Mutating a nanobody against a flavodoxin-like protein

The target is a flavodoxin-like domain-containing protein from a Bacillota bacterium, possibly a single domain of it: MRVLIMHSSEGKTTDLAQALQRSFEKEGSRTDLVSASASGSTPVSSAPYDLVCLVSSFSGLFKPKVPVEIDSILKRCTRLEGKKGAAFVPAKMGSTKALKVLMGLMEKQGVIVDYFSTLGSEADTQTAAKRLARSAR

The starting binder is a nanobody, numbered sequentially along its chain: QVKLEESGGGLVQAGGSLRLSCAASGRTFSDYRMGWFRQTPGKERELVAAISAVTDYAHYADSVKGRFTISRDNAKSTVYLQMNSLKPEDTAVYYCAAQEMGSDYDYWGPGTQVTVSS

The two are predicted to dock like this:
């Protein structure tokens, strides 16, 4: 399975995205990791990938927002219509609503979000990677 | 912790229509991604349609696109499958399923039989 992992630039979120990458690779997947803040407006193609993952930070409690860079990378990512996806946010207060915000942005681009979860630790990334690798078979 | 129960199955002639309902009980129905699956004897269950917890965005199997419509009513904790232009190959047991955060589809109804006669 080939997995694209796109993530917001906040430090803890970057660490979680890197842990998720390692967890997928332990399950035998090939991965590419792309920071949403990585230079410019260069298009990212989802076409080579079986799965697109978003790992995003958020701010706010009642109406959480994801960073503008996440909306931006989703809009410049090509071939997302009908692509299988997974959504992740850090585990903290407000995570459930923030996760729904992220899922909505992905679905607006036509992504089919088959898995969605909070990530509190590397163990959570291992659980997600195992389930997603099993679903791909 | 959601319990699901399907209704609306039955016998119908080819070209006809049926509407399946899935009543959910338990907390936080609006947080679940909901799906309809079907299974014929000797085959694995297949996803027919799924609907987002967030945007009502729907996904359909290619074999049912344009004929089936999934919808949900969070106030009634109910998900629907409108099946139009039914074909004999749509004959199956139809299952409602729910997926919560961090999981696969782990909650299933007992199923309802749909039989399409030619």
């Amino acid at each position: 399975m080939r997995v694209l992992i796109m993530h917001s630039s906040e430090g803890k979120t970057t660490d979680l995205a890197q842990a998720l990458q390692r967890s997928f690779e332990k399950e035998g997947s090939r991965t590419d990791l792309v920071s949403a803040s990585a230079s410019g407006s260069t298009p990212v193609s989802s076409a080579p990938y079986d799965l697109v993952c978003l790992v995003s930070s958020f701010s706010g409690l009642f109406k959480p927002k994801v960073p503008v860079e996440i909306d931006s990378i989703l809009k410049r990512c090509t071939r997302l219509e009908g692509k299988k996806g997974a959504a992740f946010v850090p585990a903290k207060m407000g995570s459930t609503k923030a996760l729904k915000v992220l899922m909505g942005l992905m679905e607006k681009q036509g992504v089919i979000v088959d898995y969605f979860s909070t990530l509190g630790s590397e163990a959570d990334t291992q659980t997600a990677a195992k389930r997603l690798a099993r679903s791909a078979r | 912790q959601v319990k699901l129960e399907e209704s609306g199955g039955g016998l119908v002639q080819a070209g006809g229509s049926l509407r399946l309902s899935c009543a959910a009980s338990g907390r936080t129905f609006s947080d679940y991604r909901m799906g309809w699956f079907r299974q014929t004897p000797g085959k694995e269950r297949e996803l027919v349609a799924a609907i987002s917890a967030v945007t009502d965005y729907a996904h359909y199997a290619d074999s049912v696109k344009g004929r089936f419509t999934i919808s949900r009513d969070n106030a009634k904790s109910t998900v629907y499958l409108q099946m139009n232009s039914l074909k004999p190959e749509d004959t199956a047991v139809y299952y409602c399923a729910a997926q919560e955060m961090g999981s696969d589809y782990d909650y299933w109804g007992p199923g309802t039989q749909v039989t399409v006669s030619s």

All structures and outcomes here are computed, so each verdict is a prediction and not a laboratory measurement.

What happens when the binder's CDR2 takes the mutation H59F? The mutant is disfavored by the calculation. H59 rests against I112 in a target loop, and with phenylalanine the model cannot place the binder reliably. A greasy ring might seem a good partner for isoleucine, but histidine's smaller, polar ring may fit this spot better. The starting design remains the running best.

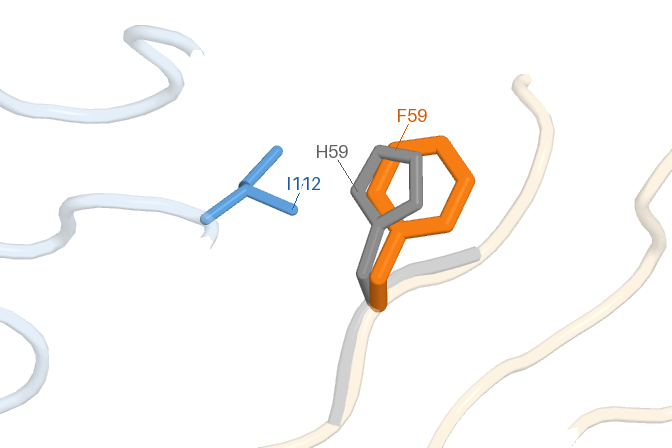
H59F, laid onto the earlier design's pose, beside target I112, with the old side chain gray, the new one orange and the target's residues blue. These views use one predicted model apiece and draw its polar contacts as dashes; some don't hold up in repeat predictions, and the text doesn't count them.

How does E100S, in CDR3, fare? The calculation favors it by a wide margin. Glutamate and serine alike only graze the target's F116, so the contacts do not explain the gain. Removing a negative charge near the target's D114, or letting the loop settle differently, might help. This mutant becomes the running best.

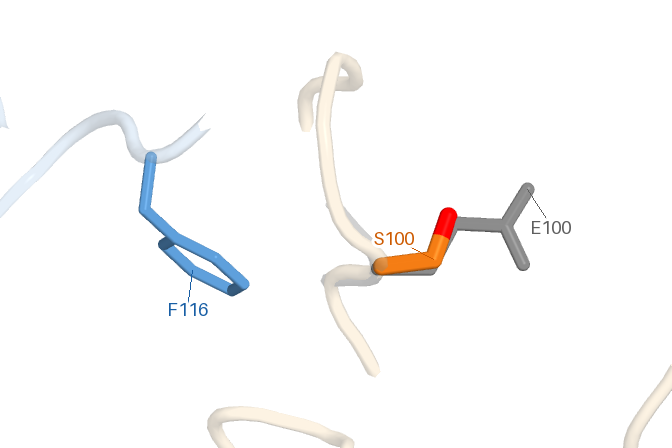
E100S with target F116.

What does Q99A do next door? It is strongly disfavored. The binder's Q99 hydrogen-bonds to the backbone of target D114 and lies against F116, whereas alanine cannot make that bond and hardly reaches the ring. Elsewhere, the binder's R33 loses its contact with F116, and its D104 loses both packing and a salt bridge with target R131. Glutamine seems to support its neighbors as well as gripping the target.

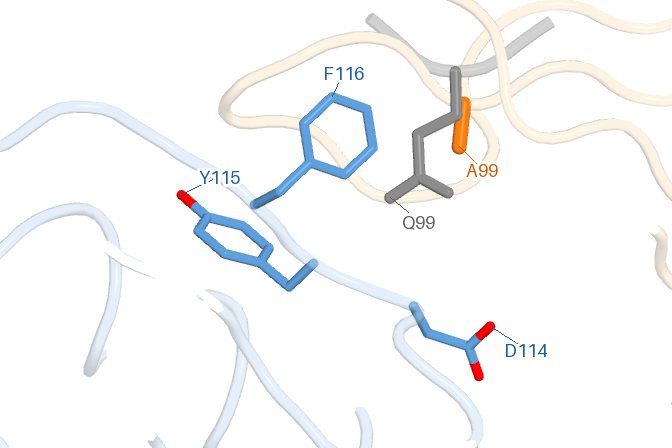
Q99A with target D114, Y115 and F116.

And V54E, in CDR2? The calculation comes down heavily against it. V54 sits against K100 and M103 on a target helix, and the mutant has no dependable docked arrangement. Glutamate could in principle pair with the lysine, but it probably puts a charge where nonpolar packing is needed, close to the target's acidic E107.

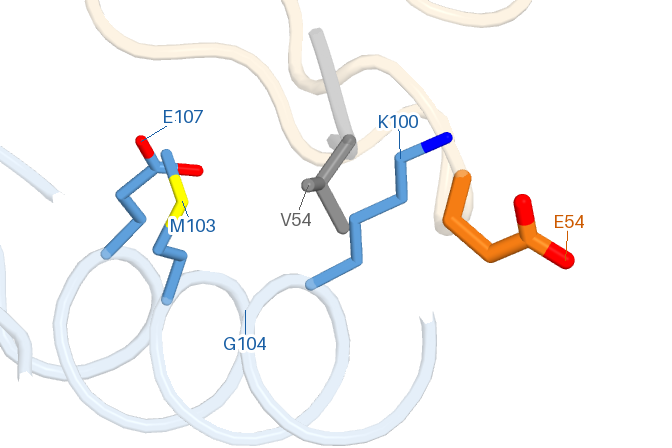
V54E with target K100, M103, G104 and E107.

Can leucine stand in for methionine in CDR3, as M101L? This mutant is disfavored by a large margin. The binder's M101 nestles between the target's helix residue L99 and strand residues F116, S117 and T118. With leucine, the predicted complex becomes uncertain. Both side chains are hydrophobic, so shape is the likely issue: methionine is slender and flexible, while leucine is branched.

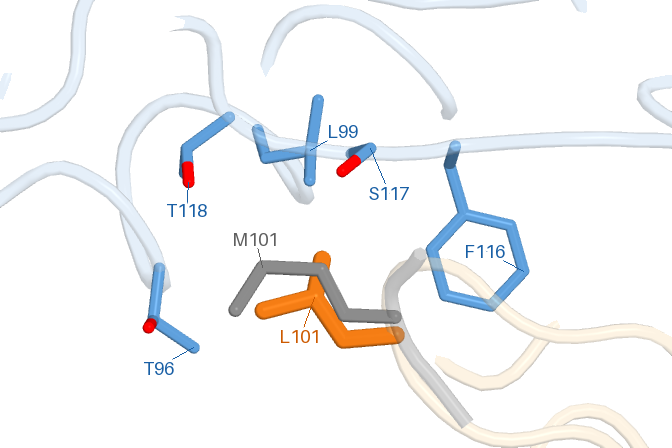
M101L with target T96, L99, F116, S117 and T118.

What follows from R33L, in CDR1? The calculation is essentially indifferent. R33 hydrogen-bonds to the backbone of target V113, forms a salt bridge with D114 and leans on F116. Leucine keeps only the F116 contact, which suggests that nonpolar packing here can make up for the polar bonds. With nothing gained, the running best keeps arginine.

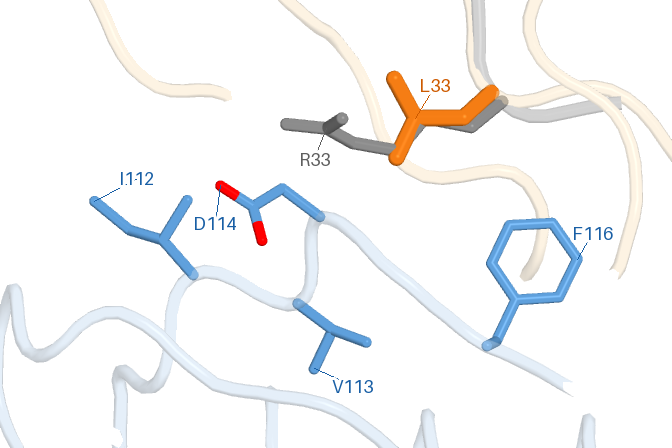
R33L with target I112, V113, D114 and F116.

Returning to position 59, how does H59R compare? It is sharply disfavored. Arginine still touches target I112 and adds a salt bridge with D114, but the binder's D104 loses its packing against R131. The new charge may crowd the binder's R33, which already pairs with D114. Both replacements for histidine are larger and both fare worse, so space may be limited. An added salt bridge does not guarantee a better design.

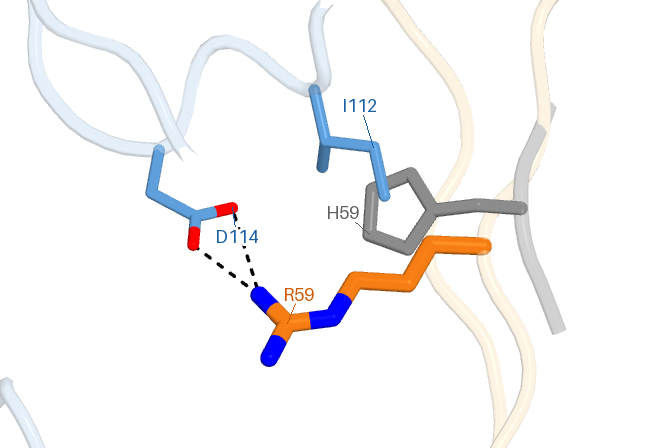
H59R with target I112 and D114.

What about T55P, in CDR2? The calculation strongly disfavors it. T55 hydrogen-bonds to target E107, while proline, which has neither a hydroxyl nor a backbone NH to donate, merely brushes K100 and G104. Other contacts shift too. The binder's R33 trades its salt bridge with D114 for one with E107, V54 leaves M103, Y57 moves from G110 to K108, and the binder's K65 pairs with target E81. Losing the E107 bond and stiffening the loop probably push the binder into a poorer fit.

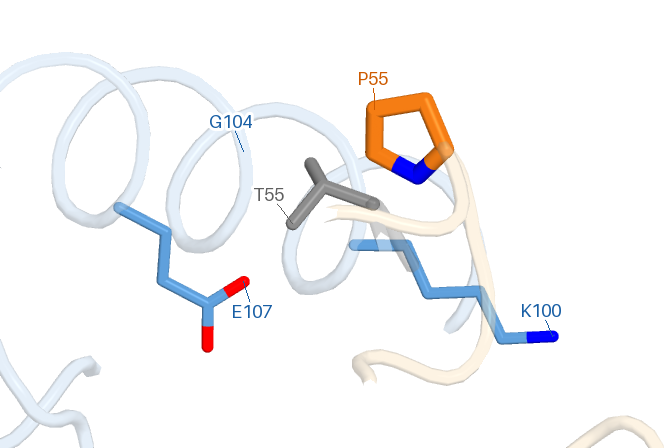
T55P with target K100, G104 and E107.

How does the binder respond to Q99N in CDR3? This mutation is heavily disfavored, and the model finds no convincing placement for the mutant. Asparagine keeps glutamine's amide but is one carbon shorter. It may be unable to reach the backbone of target D114 while also lying against F116.

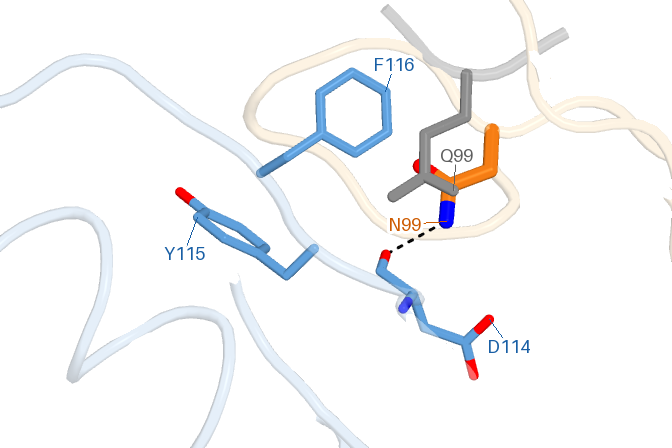
Q99N with target D114, Y115 and F116.

What is the effect of D31F, in CDR1? By the calculation, it is strongly disfavored. D31 forms a salt bridge with K100 on the target helix. Phenylalanine removes the charge and adds bulk, and the way the mutant docks is left unresolved. Either change could be responsible.

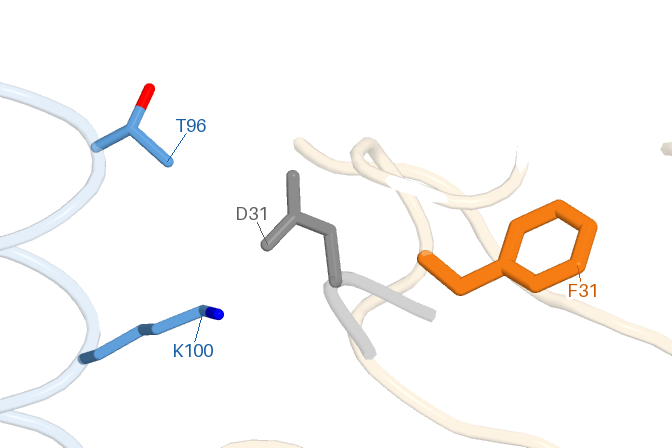
D31F, laid onto the earlier design's pose, with target T96 and K100.

Is the answer any different for D31Y? It too is disfavored by a wide margin, again without a trustworthy complex. Tyrosine's hydroxyl can hydrogen-bond, but it cannot supply a negative charge for target K100. The two mutants suggest a preference for a small acid, though they do not separate size from charge.

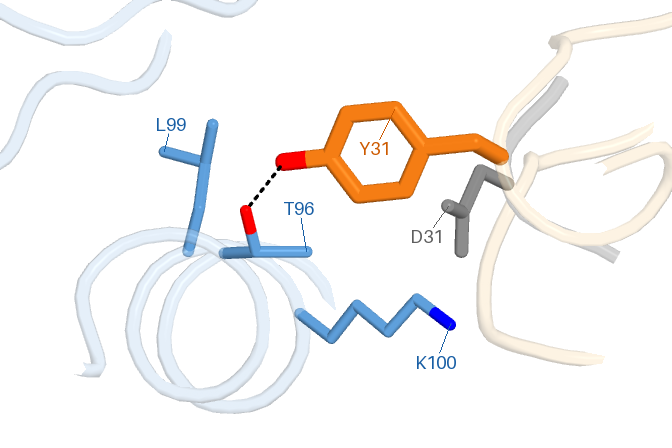
D31Y with target T96, L99 and K100.

Where does Q99L, in CDR3, land? The calculation disfavors it severely. Leucine touches target D114 and F116 but cannot hydrogen-bond to the backbone. The binder's R33 also slips off F116, G102 loses its backbone hydrogen bond to target Y115, and D104 no longer lies against R131. Taken with alanine and asparagine, this suggests that the position needs both glutamine's length and its polar tip.

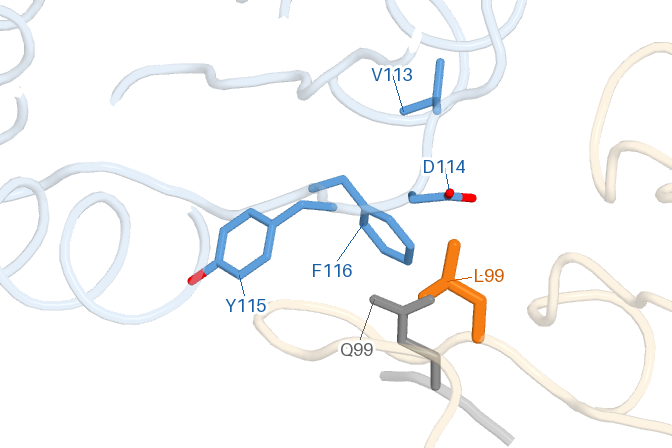
Q99L with target V113, D114, Y115 and F116.

What comes of D104Q, further along CDR3? The mutant is greatly disfavored. The binder's D104 lies against R131, on a target helix, and forms a salt bridge with it. With the longer, neutral glutamine, the model cannot settle on a reliable complex. That charge pair probably anchors this end of the loop.

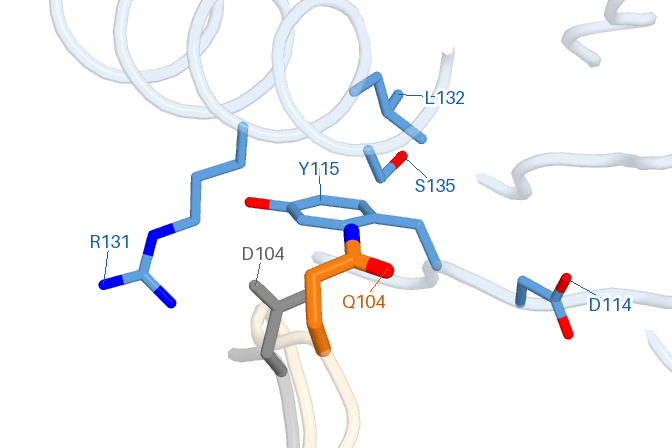
D104Q with target D114, Y115, R131, L132 and S135.

How is A53L, in CDR2, received? It is favored by the calculation. A53 makes no consistent contact with the target, whereas leucine reaches M103 on the helix and F116 on the strand. It appears to fill vacant space between these nonpolar side chains, without giving up an existing interaction. The running best is now E100S+A53L.

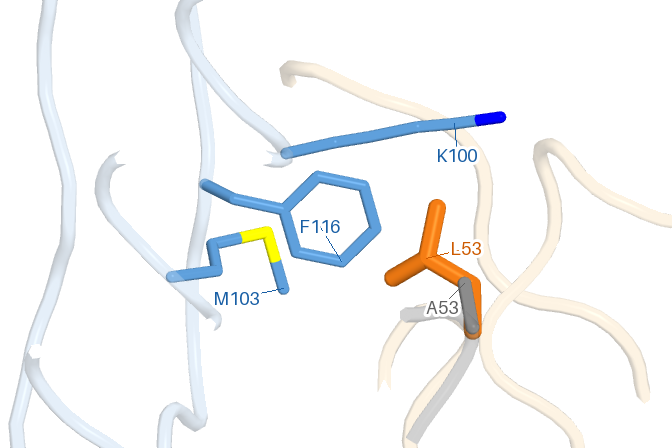
A53L with target K100, M103 and F116.

What does S30H bring to CDR1? The calculation disfavors it relative to the new running best. S30 has only glancing contact with target K100, and the mutant gains a hydrogen bond to that lysine through the binder's backbone. The contacts do not account for the decline, and the running best keeps serine.

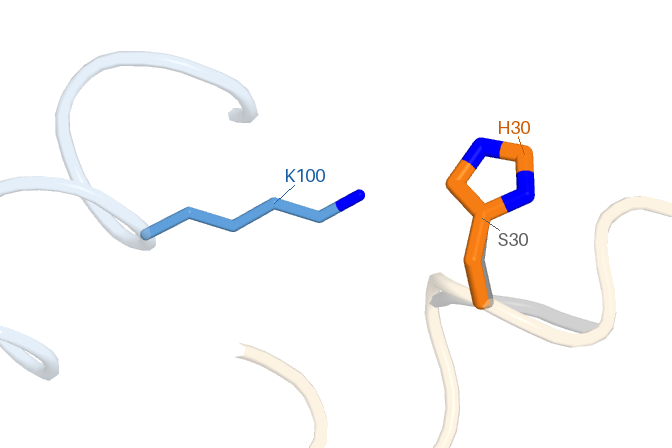
S30H with target K100.

And how does Y57M, in CDR2, turn out? This mutation is favored. Y57 lies against target E107, G110 and I112 and hydrogen-bonds to the backbone of G110. Methionine gives up that bond but keeps the packing and extends it to V111. A flexible, nonpolar chain may follow this target loop more closely than a rigid ring can. The mutant becomes the running best.

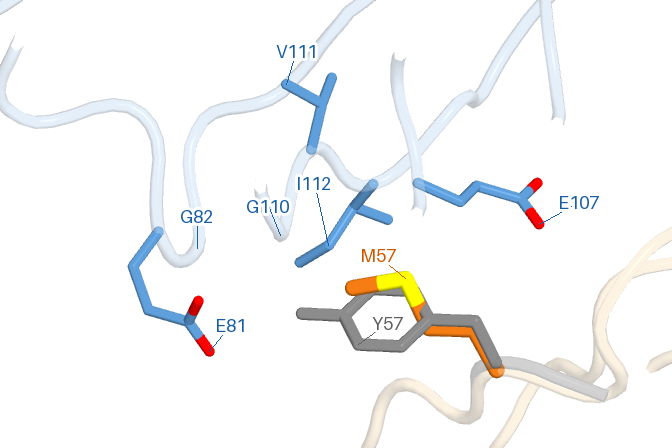
Y57M with target E81, G82, E107, G110, V111 and I112.

The best design overall is E100S+A53L+Y57M, which the calculation strongly favors over the start and models with a confident interface: QVKLEESGGGLVQAGGSLRLSCAASGRTFSDYRMGWFRQTPGKERELVAAISLVTDMAHYADSVKGRFTISRDNAKSTVYLQMNSLKPEDTAVYYCAAQSMGSDYDYWGPGTQVTVSS

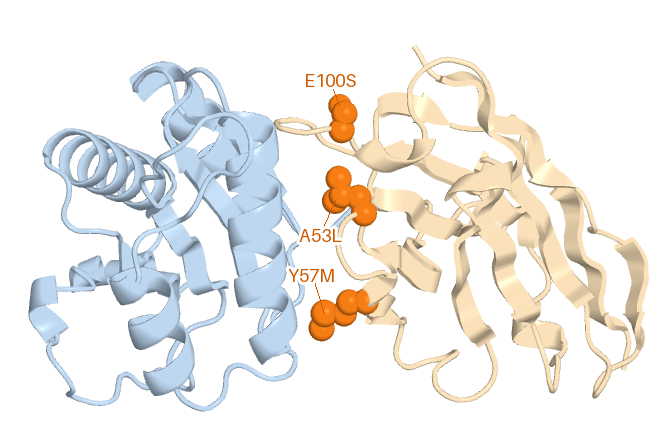
The whole final complex, with the target pale blue, the binder pale orange and the side chains that differ from the start as orange spheres.

What, then, does this target want from a binder? The predictions favor nonpolar side chains of the right shape over the patch around its M103 and F116: leucine at binder position 53, valine at 54 and methionine at 101. Against the target loop from G110 to I112, they favor methionine at 57 and histidine at 59. Position 33 also touches F116 and accepts either arginine or leucine, while position 100 does much better with serine than with glutamate.

Around that packing, the predictions favor well-placed polar partners. The binder's D31 and D104 meet target K100 and R131, and its S52 and T55 hydrogen-bond to E107. Its Q99 reaches the backbone of D114, and the backbone of G102 bonds to the target strand at Y115 and F116, although S52 and G102 are never mutated here.

The calculation advises against replacing either acid with the larger neutral residues tried, shortening Q99 or removing its amide, and introducing glutamate at 54, proline at 55, leucine at 101, histidine at 30 or larger side chains at 59. An extra hydrogen bond or salt bridge is not enough by itself: the predicted gains come from shedding a glutamate that hardly meets the target and from extending nonpolar contact while the polar anchors stay in place.